# Substitutions in an antibody Fv against a Streptomyces DUF5988 protein

A loop proline, touched by both antibody chains at once, marks the site studied here on a DUF5988 family protein from Streptomyces. All structures are modelled, and each effect on binding is a computed judgement of the interface rather than a measurement.

Target sequence: MGTPHRLTQSLLIALEGGPPEVPDTVRVQTAARPEKVAVAYYGRHEHYEFTGCHVPVQDGTAPLYRWTYSTKIAE

Starting Fv: VH: EVQLVESGGGLMRPGGSLKLSCAASGFTFGLYRMSWVRQTPEKRLEWVAYINPYETAAYYADTEKGRFTISRDNAKNTLYLQLSSLKIEDTAMYYCVRGPSDDGPGLYWGQGTSVTVSS VL: DIKMTQSPSSMYASLGERVTFTCKASQDVYNFVSWFQQRPGKSPKTLIYRASNLADGVPSRFSGSGSGQDYSLTISSLEYEDMGVYFCLQSLDHSQTFGGGTKLELK

Folding the sequences together gives this model.
């Protein structure tokens, strides 16, 4: 009897350029480093793109993502 | 204990330059966005600039963009604001402000350093 | 720039009264509004973030509400230590603008 498993992993990413209240680092659920991410924050998605760079964070480095645009989350 | 101690303020003539410093302690400085906010003699608060934890991006109020430079030295736990081409309307108390964190978006404010520009 | 308008510039209230501060944005700011208290001679202190969330260590008599362009801060029962100036801030964009503040004075 096996336990179901999700093949989802979390990735710590660094963010820049979005609304000031969005944290500078967030964890996203992904199996691999995406080229684009959408970060849900208080009724909106903030969209970011990978810069190709990594920056120092608390216990290593994280890929840096730069803000591109916002969309409203459908109700 | 989180501490933010601003310094470098003083009395200046218009056209002068001044560099403000903010010494940070009691937290891991390089993980936090840092800002400068000023309060005018009329008690209005104005966001001046902020810089991300990674030293890759800085943002300025539209009216201050060409005259002020925010920077940080994460090895020295210090935030800076270079003020240039000072004007009388730059007279204010300048606050160092630690930005929000994963534990909560509350801002932490220092005690301020006073800049007075008069002829 | 997004303008944040606070009025009146001052108000008077008695201990125990319910006090409401208002702030109007020049456009929808999607609840990216914070409220700050500045007691006489002190640095500002965060009370409310994201329109309605109480910051750590802030008494439960403070609350925030609003959406779109219209936001408010309420003190349910005024205490002496609540005297000071109250500011709103929009943080939707990088320019981040404060309201002009409302001074609360004891009657």
């Amino acid at each position: 009897m096996g336990t179901p498993h999700r093949l989802t992993q979390s990735l710590l990413i660094a963010l820049e350029g979005g609304p000031p209240e969005v944290p500078d680092t967030v964890r996203v659920q992904t199996a691999a480093r995406p080229e684009k991410v959408a970060v849900a924050y208080y009724g909106r998605h903030e969209h970011y793109e990978f810069t190709g760079c990594h920056v120092p964070v608390q216990d290593g480095t994280a890929p840096l993502y730069r803000w591109t645009y916002s969309t409203k989350i459908a109700e | 204990e989180v501490q933010l101690v601003e310094s470098g303020g003083g009395l200046m003539r218009p056209g002068g330059s001044l560099k403000l410093s903010c010494a940070a302690s009691g937290f891991t400085f390089g993980l936090y966005r840092m800002s400068w906010v000023r309060q005018t003699p009329e008690k209005r608060l104005e966001w001046v600039a902020y810089i991300n934890p990674y030293e890759t991006a800085a943002y300025y109020a539209d009216t201050e963009k060409g005259r002020f430079t925010i920077s940080r030295d994460n090895a020295k736990n210090t935030l800076y604001l270079q003020l240039s081409s000072l004007k009388i309307e730059d007279t204010a108390m300048y606050y160092c402000v630690r930005g929000p964190s994963d534990d909560g978006p509350g801002l932490y404010w220092g005690q301020g350093t006073s800049v007075t520009v008069s002829s | 720039d997004i303008k944040m308008t606070q009025s009146p510039s001052s108000m008077y209230a008695s201990l125990g009264e319910r006090v409401t501060f208002t702030c109007k944005a020049s456009q929808d700011v999607y609840n990216f509004v914070s409220w700050f208290q500045q007691r006489p001679g002190k640095s500002p202190k965060t009370l409310i973030y994201r329109a309605s969330n109480l910051a750590d260590g802030v008494p439960s008599r403070f609350s925030g509400s609003g959406s779109g362009q219209d936001y408010s801060l309420t003190i349910s029962s005024l205490e002496y230590e609540d005297m000071g100036v109250y500011f709103c801030l929009q943080s939707l964009d990088h320019s981040q603008t404060f309201g002009g503040g409302t001074k609360l004075e004891l009657k």

Numbering runs sequentially along each chain and follows no antibody scheme. Antibody residues are labelled heavy or light.

The proline is target Pro20, in a loop that runs from Gly17 to Asp24. In the starting model, the heavy chain covers this loop and nearby target strand residues, including Ala14, Glu16 and Val55. The light chain meets the same loop and extends to target Tyr41, Tyr42 and Arg44. Each variant is built from and compared with the parent, the best design so far.

## Light R50K

The predicted interface for light R50K is likely worse than the parent's. In CDR-L2, light Arg50 hydrogen-bonds to target Tyr41 and lies against both Tyr41 and Tyr42. Lysine keeps the charge but lacks the flat guanidinium group. The variant cannot be placed reliably, so its contacts offer no explanation.

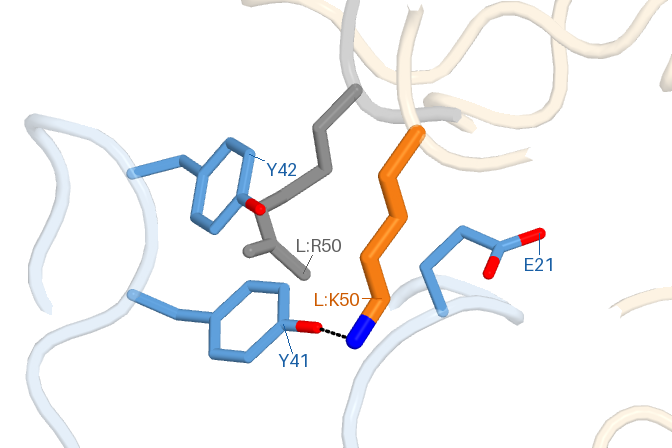
Light R50K, with the old side chain in gray, the new one in orange and target Glu21, Tyr41 and Tyr42 in blue. Each close-up shows one of several predicted models, with close polar atoms joined by dashes; the text follows the consensus of the predictions, so the two can differ.

## Light R50G

With light R50G, interaction with the target is expected to be about unchanged. The arginine's contacts with both target tyrosines give way to a backbone hydrogen bond from the glycine to target Tyr42, and light His94 loses its bond to the target Gly17 backbone. The arginine side chain appears to bring little net benefit. The parent stays.

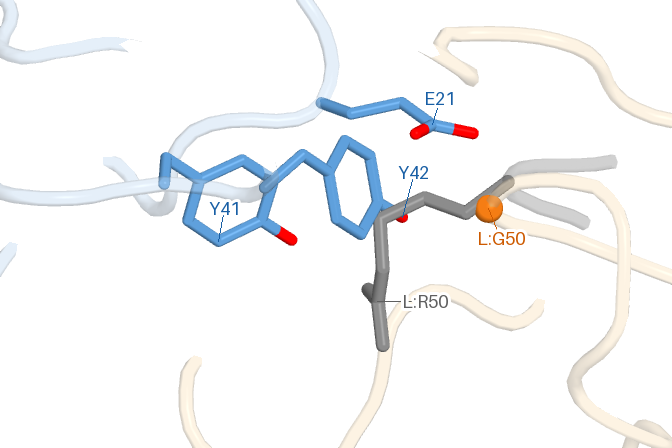
Light R50G beside target Glu21, Tyr41 and Tyr42.

## Heavy Y50V

Variant heavy Y50V is predicted to lower affinity. Heavy Tyr50, in CDR-H2, rests against target Pro20, whereas the valine variant has no dependable pose. Aromatic rings pair well with proline, and a short, branched side chain may not reach it.

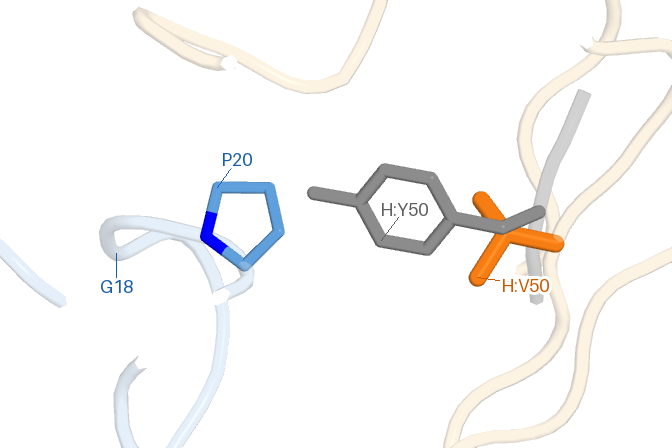
Heavy Y50V with target Gly18 and Pro20.

## Heavy R33K

The modelled interface for heavy R33K is likely better than the parent's. At this CDR-H1 position, both residues hydrogen-bond to the backbone of target Pro20 and Val22, touch Pro20 and Asp24, and form a salt bridge with Asp24. These shared contacts do not explain the gain.

Elsewhere, heavy Pro100 now meets target Glu21, light Leu92 meets target Arg44, and light His94 meets target Gly18. Heavy Leu31 leaves target Val57 and Gln58, and heavy Asn52 loses its bond to target Glu16. Lysine may let the Fv settle differently on the loop. This variant becomes the parent.

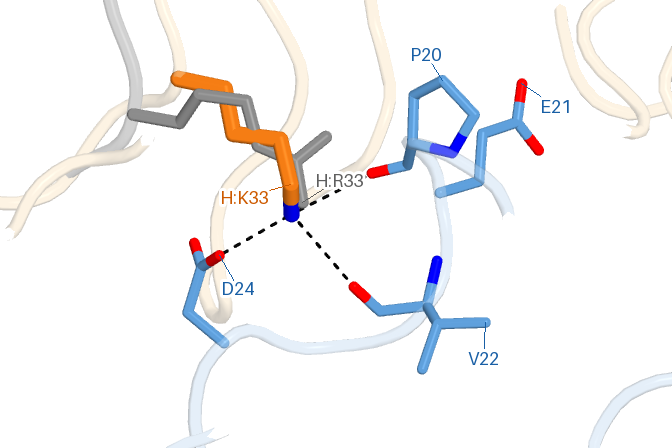
Heavy R33K with target Pro20, Glu21, Val22 and Asp24.

## Heavy T56N

Under heavy T56N, binding is predicted to be strongly disfavoured. Heavy Thr56 in CDR-H2 hydrogen-bonds to target Glu16 and touches Leu64. No trustworthy pose emerges with asparagine. Threonine's hydroxyl and methyl groups plausibly suit these acidic and nonpolar neighbours better than an amide does.

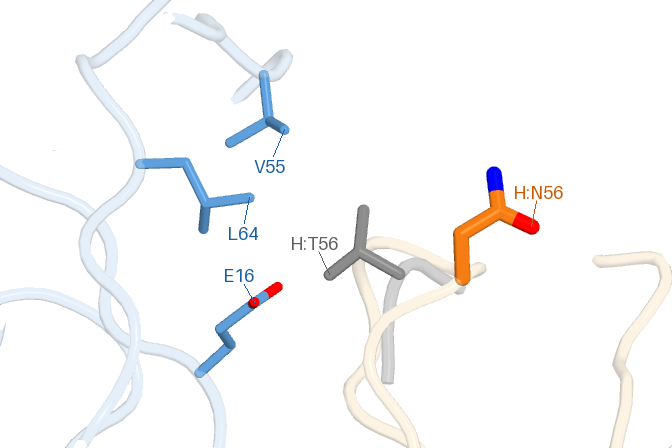
Heavy T56N near target Glu16, Val55 and Leu64.

## Light Y30D

Variant light Y30D is computed to roughly preserve affinity. Light Tyr30 in CDR-L1 lies against target Arg44 and Lys72. Aspartate keeps only the Arg44 contact but adds a salt bridge to it. Light Arg50 and Ser91 lose hydrogen bonds to target Tyr42 and Glu21, respectively, and light Leu92 stops packing against target Arg44. The charge pair may offset these losses, and the parent stays.

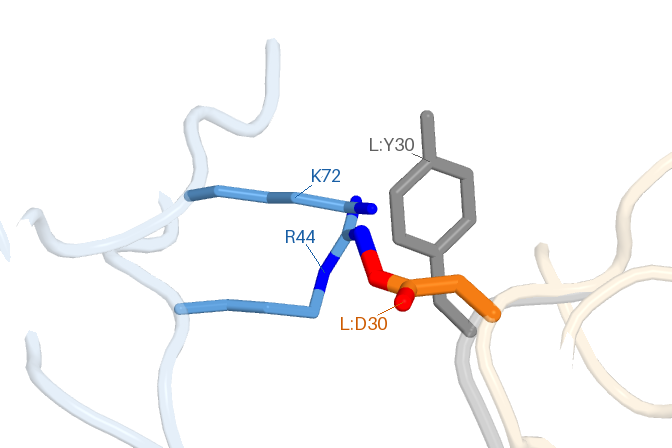
Light Y30D with target Arg44 and Lys72, the old binder laid onto the new pose.

## Heavy Y54N

The predicted interface for heavy Y54N is likely far worse than the parent's. Heavy Tyr54 in CDR-H2 sits among target Ala14, Asp24, Val55 and Leu64 and hydrogen-bonds to the Asp24 backbone. The variant's placement is uncertain, but asparagine is probably too small and polar for this largely hydrophobic patch.

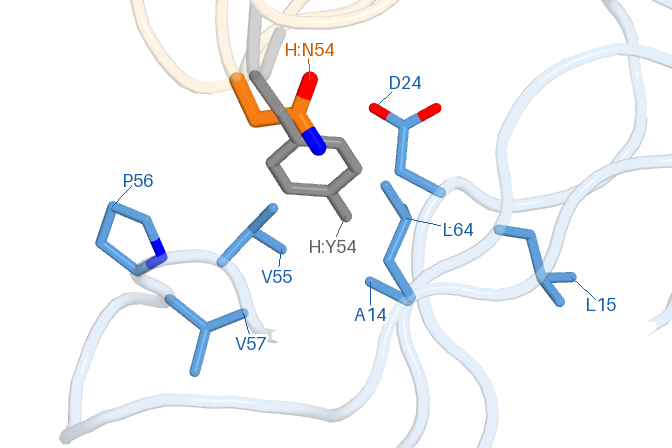
Heavy Y54N among target Ala14, Asp24, Val55 and Leu64.

## Heavy Y54S

With heavy Y54S, interaction with the target is expected to be strongly disfavoured. Serine retains a hydroxyl but lacks the ring that spans target Ala14, Val55 and Leu64, and again no reliable pose results. Together, the two small polar replacements suggest that nonpolar bulk matters here.

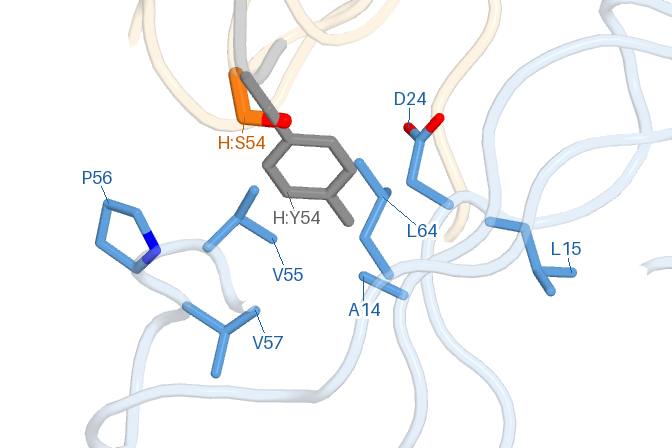
Heavy Y54S laid onto the earlier design's pose, with target Ala14, Asp24, Val55 and Leu64.

## Heavy Y59R

Variant heavy Y59R is predicted to weaken binding. Heavy Tyr59 in CDR-H2 lies against target Gly17 and hydrogen-bonds to its backbone. Arginine keeps the bond but loses the packing, while heavy Thr56 parts from target Leu64. Glycine leaves the main chain exposed, and a rigid ring may cover it better than a flexible side chain.

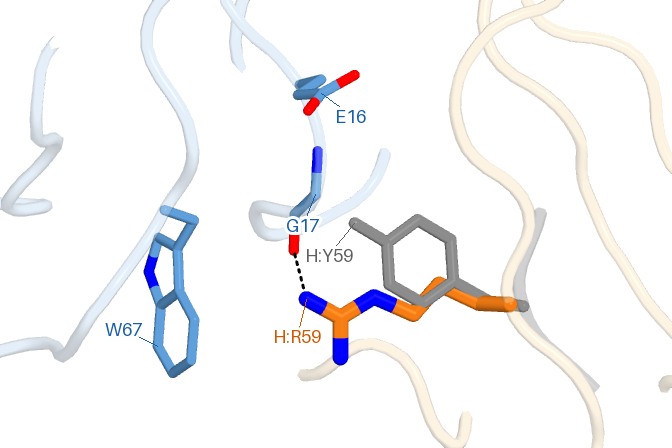
Heavy Y59R beside target Glu16, Gly17 and Trp67.

## Light H94L

The computed interface for light H94L is likely worse than the parent's. In CDR-L3, light His94 contacts target Gly17, Gly18 and Trp67 and hydrogen-bonds to the Gly18 backbone. Leucine only grazes target Gly18 and Pro20, which suggests that a flat, polar ring fits this loop better.

Heavy Tyr50 also loses its packing with target Pro20, and light Arg50 its bond to target Tyr42. A restored bond from heavy Asn52 to target Glu16 and packing between light Ser91 and target Glu21 apparently do not compensate.

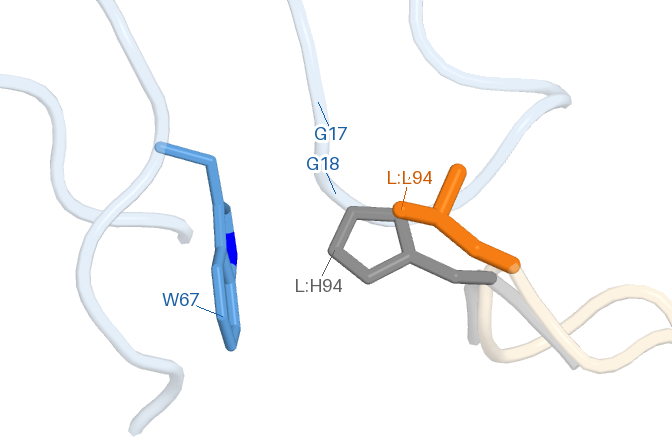
Light H94L with target Gly17, Gly18 and Trp67.

## Heavy Y50K

Under heavy Y50K, binding is predicted to be disfavoured. In this parent, heavy Tyr50 both rests on target Pro20 and hydrogen-bonds to the Gly18 backbone. The lysine variant cannot be positioned with confidence. As with valine, losing the ring against the proline is a plausible cause.

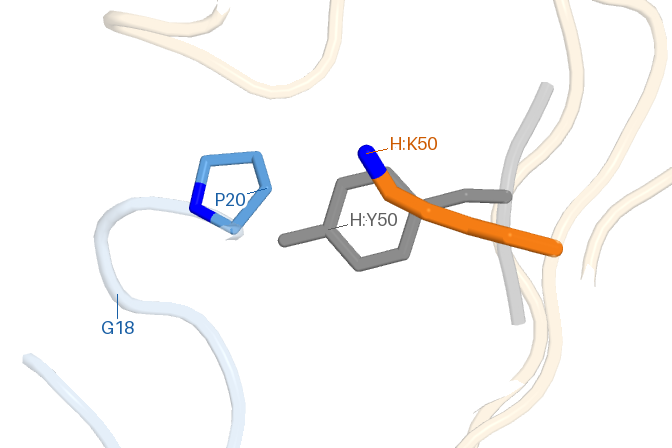
Heavy Y50K near target Gly18 and Pro20.

## Light Y30N

Variant light Y30N is expected to leave affinity about the same. Asparagine keeps the tyrosine's contact with target Arg44, gives up Lys72 and adds a hydrogen bond to the Tyr42 backbone. Light Ser91 loses its bond to target Glu21, and light Leu92 its packing with target Arg44. This position seems able to trade a ring for polar contacts. The parent stays.

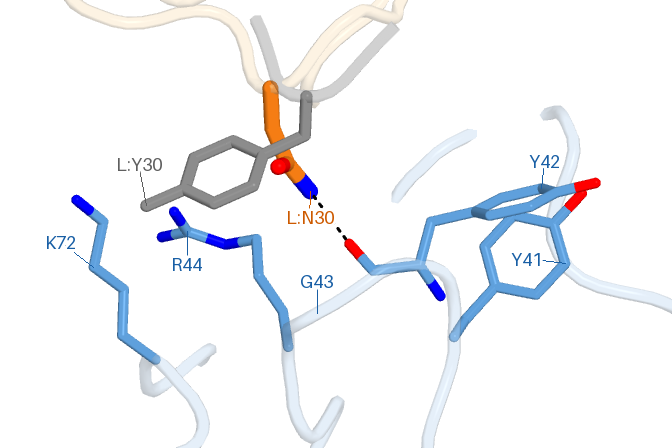
Light Y30N with target Tyr42, Arg44 and Lys72.

## Heavy D102W

The modelled interface for heavy D102W is likely worse than the parent's. Heavy Asp102 in CDR-H3 hydrogen-bonds to the backbone of target Asp24 and Thr25 and to the Thr25 side chain, despite the nearby negative charge of Asp24. Tryptophan instead leans on target Pro23.

Heavy Leu31 and light Ser91 gain packing, but light Leu92 loses its packing with target Arg44, and light His94 lets go of target Gly18. The lost hydrogen bonds probably outweigh any relief from charge repulsion.

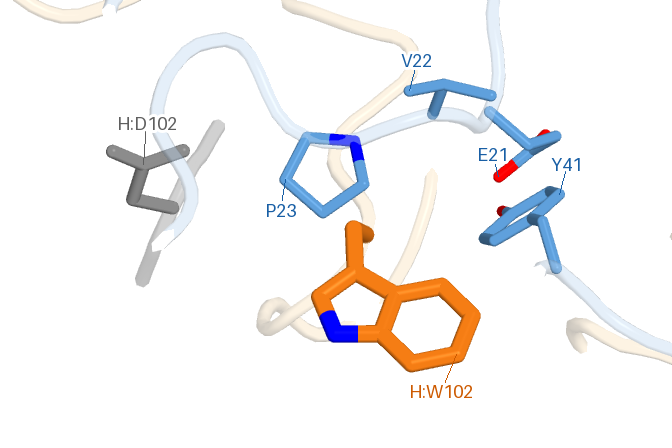
Heavy D102W with target Glu21, Val22, Pro23 and Tyr41, the old binder laid onto the new pose.

## Heavy N52K

With heavy N52K, interaction with the target is predicted to be strongly disfavoured. Heavy Asn52 in CDR-H2 only brushes target Glu16, so lost contacts do not explain a drop this large. Lysine could in principle pair with that glutamate, but the variant yields no dependable pose. There may be too little room for a long side chain.

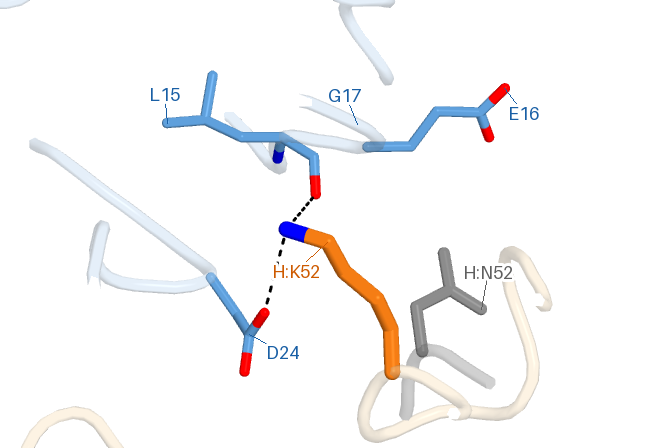
Heavy N52K near target Leu15, Glu16, Gly17 and Asp24.

## Light R50L

Variant light R50L is predicted to enhance affinity greatly. In this parent, light Arg50 touches and hydrogen-bonds to target Tyr42. Leucine gives up the bond and packs against both target Glu21 and Tyr42. Light Asn31 gains contact with target Tyr42, and packing against target Asp24 passes from heavy Lys33 to heavy Asp102.

A compact nonpolar side chain may suit the tyrosine ring and the glutamate's methylene groups. That would fit the lysine and glycine variants of the starting design, which suggest no benefit from positive charge alone. This variant becomes the parent.

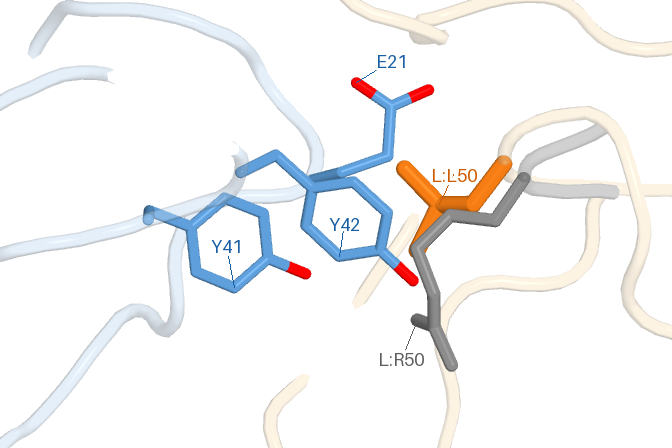
Light R50L beside target Glu21, Tyr41 and Tyr42.

## Heavy Y54F

The computed interface for heavy Y54F is likely better than the parent's. Here heavy Tyr54 contacts target Ala14, Val55 and Leu64 and hydrogen-bonds to the Asp24 backbone. Phenylalanine loses that bond and the Leu64 contact, and sits against target Ala14, Asp24 and Val55. The ring seems to be what counts, and burying the hydroxyl may cost more than its bond returns. The substitution is carried forward.

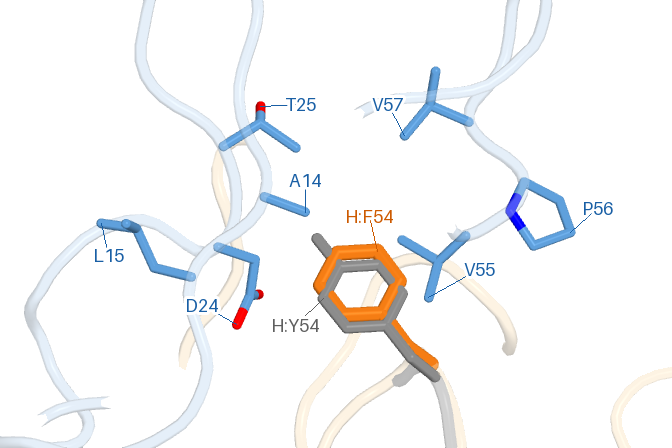
Heavy Y54F among target Ala14, Asp24 and Val55.

## Heavy D102E

Under heavy D102E, binding is expected to be disfavoured. Glutamate keeps the charge but loses the aspartate's hydrogen bonds to target Asp24 and Thr25, and only skims Pro23 and Thr25. Heavy Tyr59 gains a bond to the target Gly17 backbone, while heavy Tyr50 loses its bond to target Gly18. Taken with the tryptophan variant, this suggests that aspartate's short reach places its oxygens well.

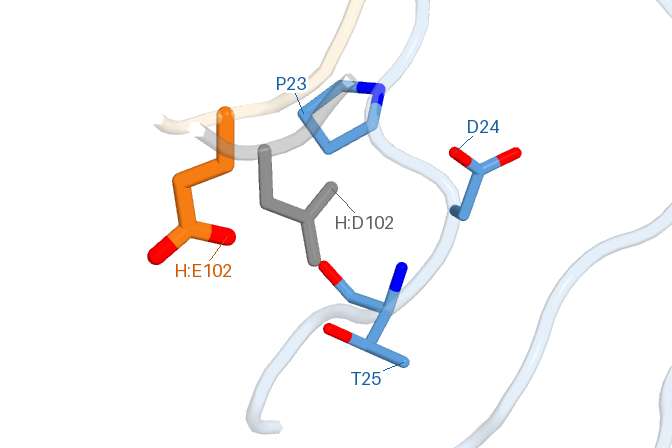
Heavy D102E with target Pro23, Asp24 and Thr25.

## Heavy F54H

Variant heavy F54H is predicted to lower affinity sharply. Histidine keeps the contact with target Val55 but exchanges Ala14 and Asp24 for Pro56 and Leu64. Heavy Leu31, Asn52 and Asp102 gain contacts. However, heavy Lys33 loses its bond to the target Val22 backbone, and heavy Pro53 and Thr56 leave target Asp24 and Leu64, respectively. A smaller, more polar ring appears to fit this patch poorly, even though it is aromatic.

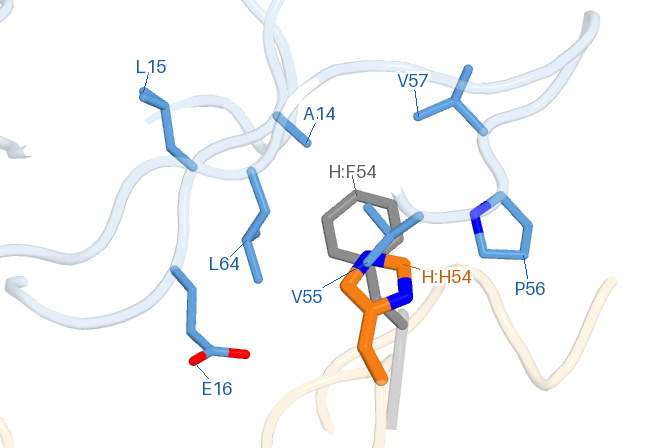
Heavy F54H among target Ala14, Val55, Pro56 and Leu64.

## The design with heavy R33K + light R50L + heavy Y54F

The best design overall carries these three substitutions. Its interface is modelled with confidence and is predicted to be far better than that of the starting Fv.

Final Fv: VH: EVQLVESGGGLMRPGGSLKLSCAASGFTFGLYKMSWVRQTPEKRLEWVAYINPFETAAYYADTEKGRFTISRDNAKNTLYLQLSSLKIEDTAMYYCVRGPSDDGPGLYWGQGTSVTVSS VL: DIKMTQSPSSMYASLGERVTFTCKASQDVYNFVSWFQQRPGKSPKTLIYLASNLADGVPSRFSGSGSGQDYSLTISSLEYEDMGVYFCLQSLDHSQTFGGGTKLELK

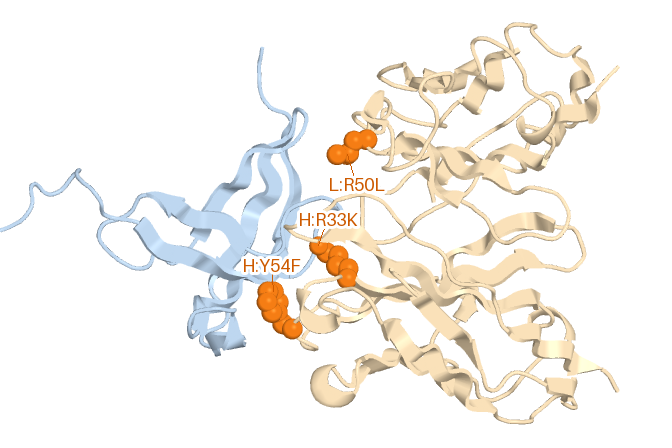
The whole final complex, with the target in pale blue, the binder in pale orange and the side chains that differ from the start as orange spheres.

## What this target wants from a binder

The predictions favour a binder that reads the target loop through backbone hydrogen bonds and ring contacts. Heavy Lys33, preferred over arginine, bonds to the backbone of target Pro20 and Val22 and pairs with Asp24. Heavy Tyr50, heavy Tyr59 and light His94 cover target Pro20 and the nearby glycines, and every nonaromatic replacement tried there lowers predicted affinity.

Beside the loop, the models favour nonpolar side chains: phenylalanine at heavy 54 against target Ala14 and Val55, and leucine at light 50 against target Glu21 and Tyr42. They also favour short polar residues, with heavy Thr56 bonding to target Glu16 and heavy Asp102 to target Asp24 and Thr25. Light 30 is more tolerant, accepting tyrosine, aspartate or asparagine about equally.

The largest predicted penalties come from serine, asparagine or histidine at heavy 54, asparagine at heavy 56 and lysine at heavy 52. Although the site holds several acidic residues, the predictions also argue against simply adding positive side chains, which fare worse at heavy 50, 52 and 59.